The target is a DUF1878 family protein from Bacillaceae.

Target sequence: MILNLQRTETAVLLLHMSMMRKNARNVFKANYGRNDYKEVLNSFDEVKIELENVVENSSEDEPEEAHIFHFNINEIDMIISFLNAYIPKLQDTLKRSGEIVDEDWKQIQCLKVIQDKANRMKGVQGVV

Starting minibinder sequence: MSIEKMESNFARLIEKVEEEVIEELKKEGYEELLSFLEKIQKNPEKIILFYRKLFFELVREKIVNINEKELKKLFIKLLKKVEKSS

The predicted pose of the binder on its target:
């Protein structure tokens, strides 16, 4: 499956996955159950590696440069599952802090764009 | 100001730097600060706010091309500040 992300979107997704790696187990348990979460966590780490490769090997001066990721259905499902749980938690945490600013909203919107792209890609591939 | 450059540098470095902070706190015997870090790591809301504060320190200081050593120093400085306020 193909996920097309701008460099900025790649970096934002990598940032939040890296920040939350230790907490990702609980998110995946909530969505996939105790028996399946280890496989999902492995998919999490494989996605992170691909995002890291792009961020390390692309120009910081090209934030809108498109990068094509070849992710399998498990990796796309993991991205959707992570963002479904994480985006509301991030937004609620920042709102309750009383300190939410425009940059926070930009990151939330970026994560929502990535979520939308992943959902559309899953819908295009269908059940084959 | 290039916030996008700061984001990509932070994203590349943050997980490594956190591991390096843990190792340094263990090596130097900062047991209370290490225990505090472990406590906030277990709470998703606290760790989200901590990382956000750390990133905004880079923005406030206009540190576009931060390296591992500099980010580690800022991490420890902020961790001490947050512990003091808690």
């Amino acid at each position: 499956m193909i996920l097309n992300l701008q460099r900025t979107e790649t970096a934002v997704l990598l940032l939040h996955m890296s920040m939350m790696r230790k907490n990702a187990r609980n998110v995946f348990k909530a969505n996939y159950g105790r028996n399946d979460y280890k496989e999902v966590l492995n998919s999490f780490d494989e996605v992170k590696i691909e995002l890291e490769n792009v961020v390390e090997n692309s120009s910081e001066d090209e934030p809108e440069e498109a990068h094509i990721f070849h992710f399998n259905i498990n990796e796309i499902d993991m991205i959707i599952s992570f963002l479904n749980a994480y985006i509301p938690k991030l937004q609620d945490t920042l709102k309750r802090s009383g300190e939410i600013v425009d940059e926070d909203w930009k990151q939330i919107q970026c994560l929502k764009v990535i979520q939308d792209k992943a959902n559309r890609m899953k819908g295009v591939q269908g059940v084959v | 100001m290039s916030i996008e450059k700061m984001e990509s540098n932070f994203a590349r470095l943050i997980e490594k730097v956190e591991e390096e902070v843990i190792e340094e706190l263990k090596k130097e015997g900062y047991e209370e600060l290490l225990s505090f870090l472990e406590k906030i790591q277990k709470n998703p809301e606290k760790i989200i706010l901590f990382y956000r504060k750390l990133f905004f320190e880079l923005v406030r200081e206009k540190i576009v091309n931060i390296n591992e050593k500099e980010l580690k120093k800022l991490f420890i400085k902020l961790l001490k500040k947050v512990e003091k306020s808690s």

All structures and outcomes here are computed predictions, not laboratory measurements.

Step 1 makes the binder mutations E15M and Q41N, which are predicted to weaken binding greatly. In the starting sequence, E15 on helix 1 forms a salt bridge with target K48, and Q41 on helix 2 makes a backbone hydrogen bond to target N23. Methionine cannot keep the salt bridge, but the variant has no reliable placement on the target, and neither mutation can be blamed alone.

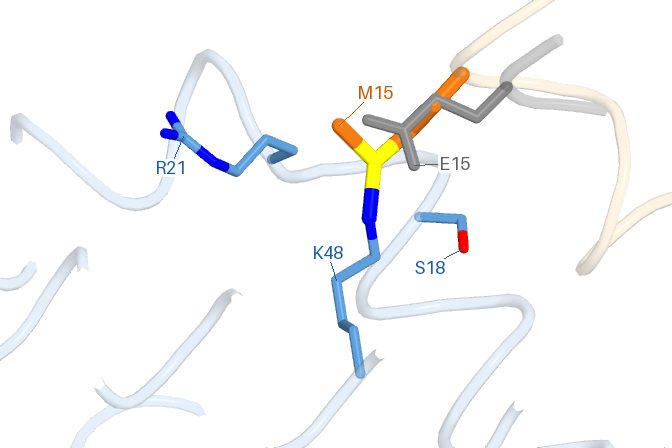
E15M is shown near target S18, R21 and K48, with the old side chain gray, the new one orange and target residues blue. Throughout, dashed lines are the polar contacts of just the one model drawn; only those that persist from model to model count as bonds in the text.

Step 2 tests E15D with Q41A, a pair that neither helps nor hurts predicted binding. The shorter D15 still bridges to target K48 and touches target S18, though it lies near the like charge of target E52. Binder A41 keeps the backbone hydrogen bond, which suggests that the glutamine side chain is dispensable. The starting design remains the parent sequence.

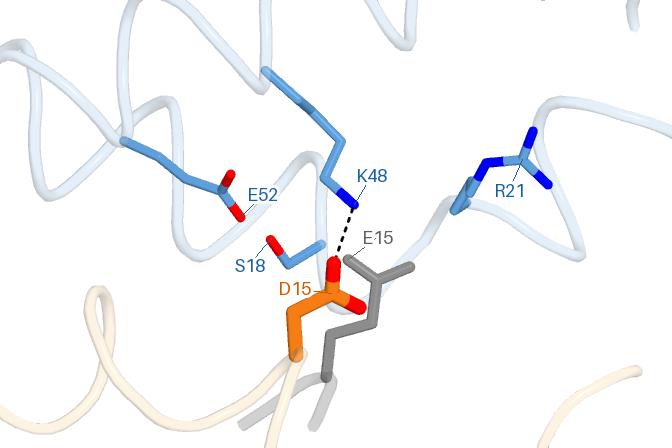
E15D is shown with target S18, R21, K48 and E52.

In step 3, the I48F and R52E variant is modelled to bind far worse than the parent sequence. Both positions are on helix 3, where I48 nestles against target M20, Y86, L90 and T93, and R52 forms salt bridges with target E99 and D104. No dependable complex emerges. Glutamate may be repelled by those acids, and phenylalanine may crowd the hydrophobic patch.

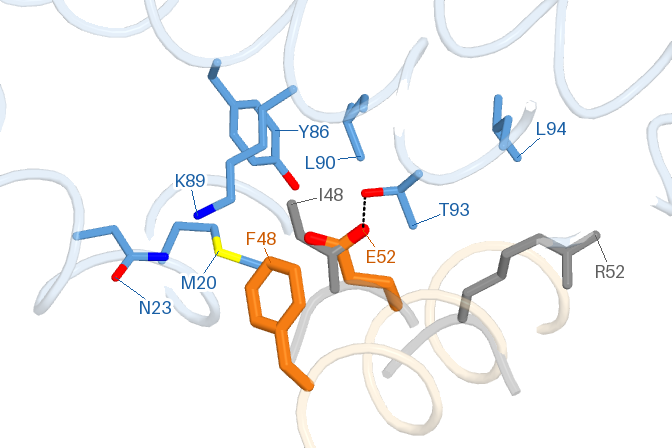
I48F and R52E are shown with target residues including M20, Y86, L90 and T93.

Step 4 introduces S2D and K42N, and the estimated affinity is far higher than that of the parent sequence. Binder position 2, in a loop, has no steady target contact before or after, and position 42 on helix 2 only grazes target N23. Elsewhere, target K89 gains a salt bridge with binder E45 and packing with binder I48. The mutated residues' own contacts do not explain the gain. Both mutations carry forward.

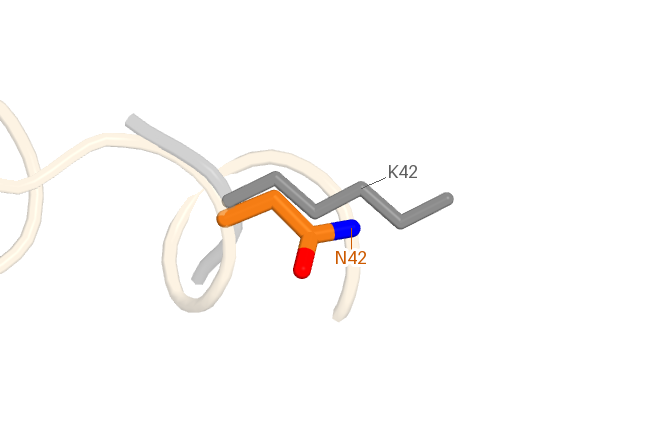
K42N is shown with no target residue close enough to draw.

With E15Y in step 5, the predicted grip on the target loosens. Tyrosine rests against target E52 and removes the like-charge pairing there, but gives up the salt bridge to target K48. Since aspartate is tolerated in step 2, a negative charge seems more useful here than aromatic packing. The parent sequence keeps E15.

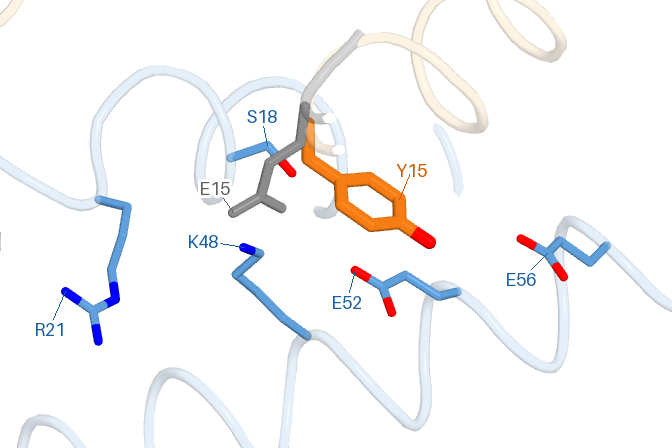
E15Y is shown with target S18, R21, K48, E52 and E56.

In step 6, M1K and R12K sharply weaken computed binding. At the binder's N terminus, K1 gains a salt bridge to target D61 where methionine has no steady contact. On helix 1, K12 keeps arginine's packing against target E56 and adds a salt bridge to it. These contacts do not explain the loss, and they show that extra charge pairs need not improve a design. Both mutations are dropped.

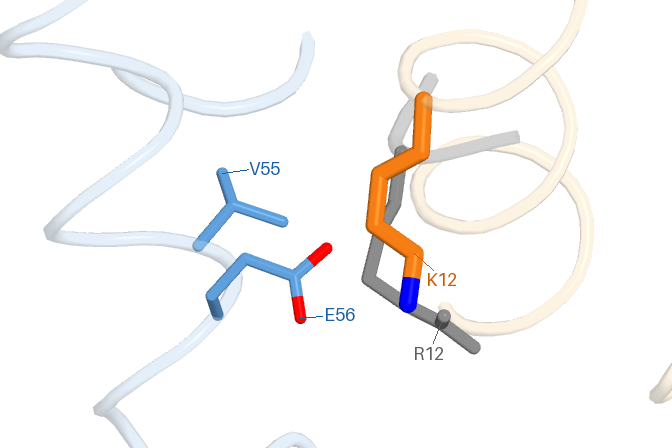
R12K is shown beside target V55 and E56.

Step 7 evaluates A11N with E15L, which badly hurts predicted binding and leaves no trustworthy bound structure. In the parent sequence, binder A11 on helix 1 fits against target L14 and L15. A larger, polar asparagine probably suits those leucines poorly, while leucine at binder position 15 cannot pair with the charge of target K48. Either could be responsible, and neither is kept.

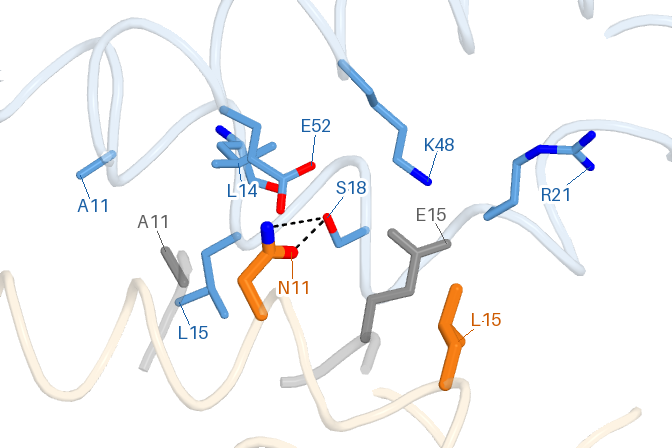
A11N and E15L are shown with target residues including L14, L15 and K48.

Next to the parent sequence, the I47M and R52Q variant of step 8 is expected to bind far worse. Binder I47 on helix 3 ordinarily lies against target M19 and M20, while binder R52 supplements its salt bridges with a hydrogen bond to the backbone of target E99. The variant cannot be placed with confidence, so lost charge and altered packing are only plausible causes. It is set aside.

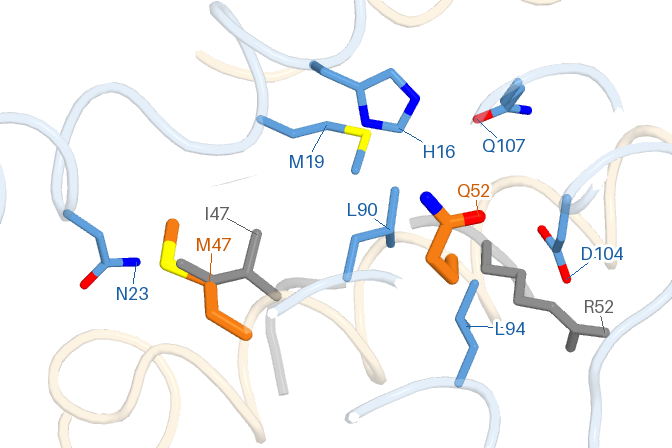
I47M and R52Q are shown with target residues including M19, L94 and D104.

Step 9 makes F56L, and estimated affinity falls far below that of the parent sequence. On helix 3, F56 touches target V101 and E103, whereas leucine reaches only V101. Leucine is hydrophobic too, so this single mutation suggests that the ring's size and reach matter. F56 stays.

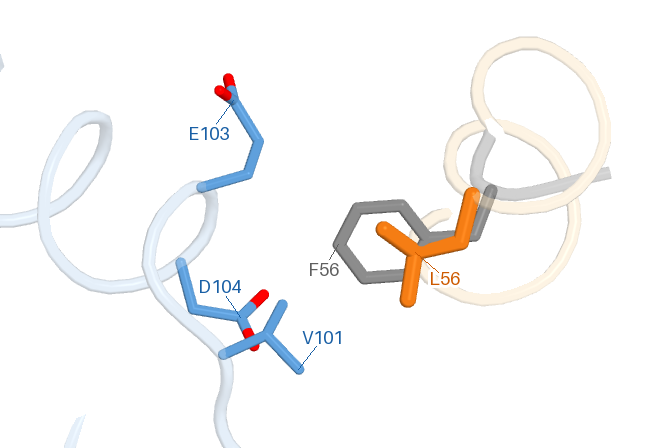
F56L is shown with target V101, E103 and D104.

Step 10 combines I14V and V82E, and the modelled grip tightens. On helix 1, I14 only brushes target L15, and valine brushes target L15 and S18. Position 82 on helix 4 has no lasting target contact with either side chain. The contacts offer no clear explanation, and the two mutations enter the parent sequence together.

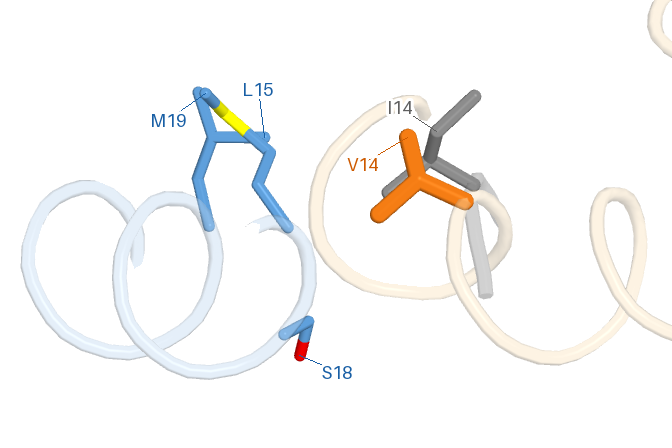
I14V is shown near target L15, S18 and M19.

In step 11, E15K and E45Y are predicted to weaken binding severely. Binder E45 on helix 3 lies against target T93 and forms a salt bridge with target R96, which tyrosine cannot replace. Binder K15 would put a positive charge near target K48. Losing both acids is a likely cause, though no reliable complex is available to confirm it. The parent sequence is unchanged.

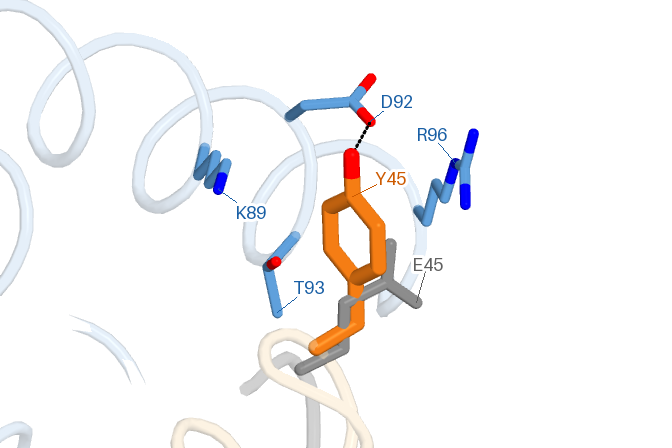
E45Y is shown with target K89, D92, T93 and R96.

Step 12 tests I47Y, which greatly hurts computed binding. Isoleucine touches both target M19 and M20, but tyrosine keeps only M20. Contacts also shift on helix 1, where binder K5 loses target E60 and D61. The bulky ring may fit the methionine patch poorly and displace the binder, and I47 is retained.

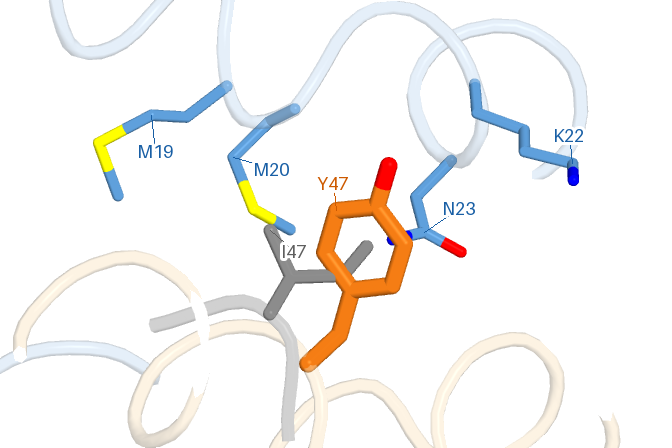
I47Y is shown with target M19, M20, K22 and N23.

The R12K and R52L variant of step 13 is predicted to bind far worse than the parent sequence, with no credible docked arrangement. In the parent, binder R12 touches target V55 and E56. Leucine at binder position 52 can supply neither the salt bridges nor the side-chain hydrogen bond of arginine. Every variant lacking R52 fares badly, but each has a second mutation, and R12K also features in the loss at step 6. Both arginines stay.

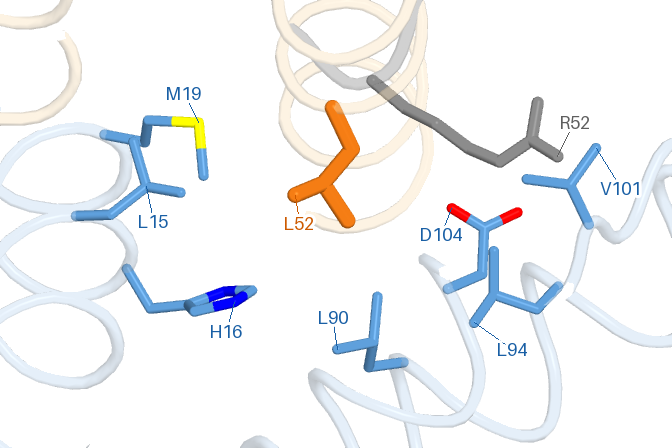
R52L is shown with target residues including L94, V101 and D104.

For E4P in step 14, estimated affinity is lower than that of the parent sequence. Near the start of helix 1, E4 rests against target P63, while proline only skims target T8 and P63. Binder I47 also loses target M19. Reduced contact or proline's rigid backbone may account for the decline, and the mutation is discarded.

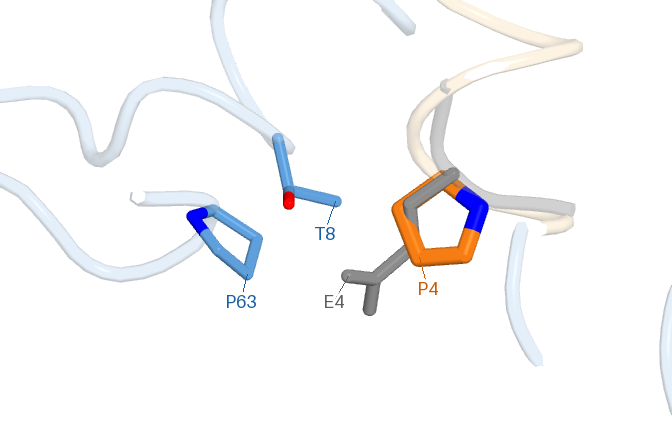
E4P is shown near target T8 and P63.

With E7M in step 15, the predicted grip tightens. On helix 1, E7 hydrogen bonds to target Q107 but sits near the like charge of target E103. Methionine instead settles against target A11, V12 and L15, and binder D2 gains a salt bridge to target R7. Hydrophobic packing and relief of repulsion appear to outweigh the lost hydrogen bond. M7 joins the parent sequence.

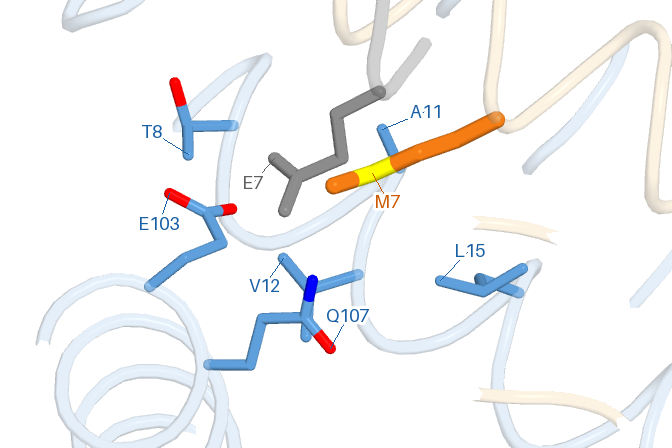
E7M is shown with target T8, A11, V12, L15, E103 and Q107.

In step 16, E18D and P44G leave predicted binding about the same. On helix 1, E18 forms a salt bridge with target K22, which the shorter aspartate hardly reaches. Position 44 on helix 3 makes only glancing contacts before and after. New links from binder E15 to target K48 and binder Q41 to target K22 may compensate for the lost bridge. Neither mutation is adopted.

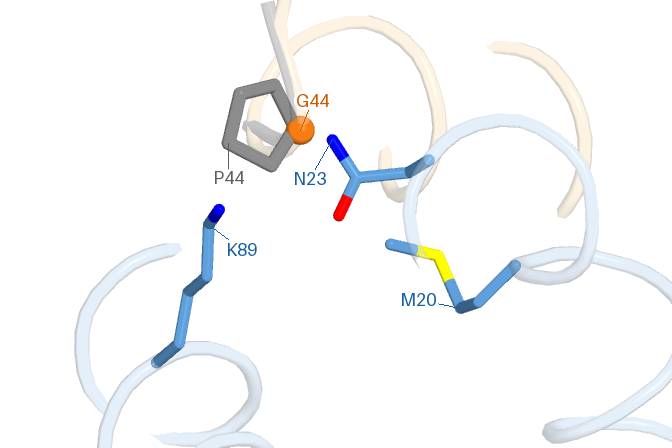
P44G is shown with target M20, N23 and K89.

The best design is therefore that of step 15, which carries S2D, E7M, I14V, K42N and V82E and is predicted to bind far better than the starting sequence.

Final sequence: MDIEKMMSNFARLVEKVEEEVIEELKKEGYEELLSFLEKIQNNPEKIILFYRKLFFELVREKIVNINEKELKKLFIKLLKKEEKSS

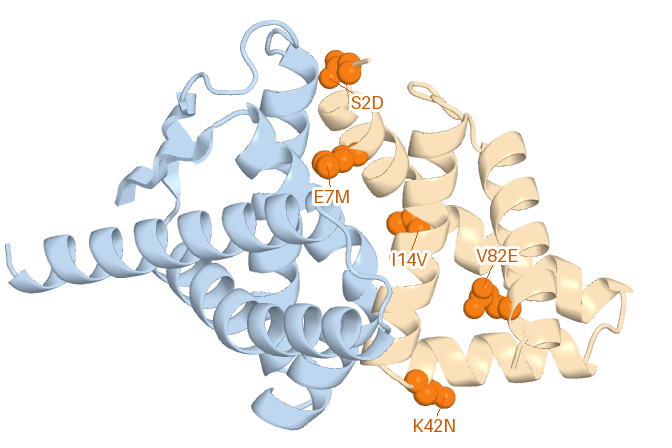
The whole final complex is shown with the target pale blue, the binder pale orange and side chains that differ from the start as orange spheres.

For this target, the predictions favor an interface carried by binder helices 1 and 3, with well-fitted hydrophobic side chains. Single mutations give the clearest evidence: methionine at position 7 against target A11, V12 and L15, isoleucine at 47 beside target M20, and phenylalanine at 56 across target V101 and E103. Paired mutations suggest, less firmly, keeping a small residue at binder position 11 and isoleucine at 48.

Around this packing, the predictions favor complementary charges. Binder position 15 prefers an acid, paired with target K48 or, in the final design, target R21. With less certainty, they support binder E45 facing target R96 and binder R52 facing target D104 and the backbone of target E99. The binder changes to avoid are tyrosine at 15 or 47, leucine at 56, proline at 4 and, probably, any loss or reversal of charge at 15 or 52.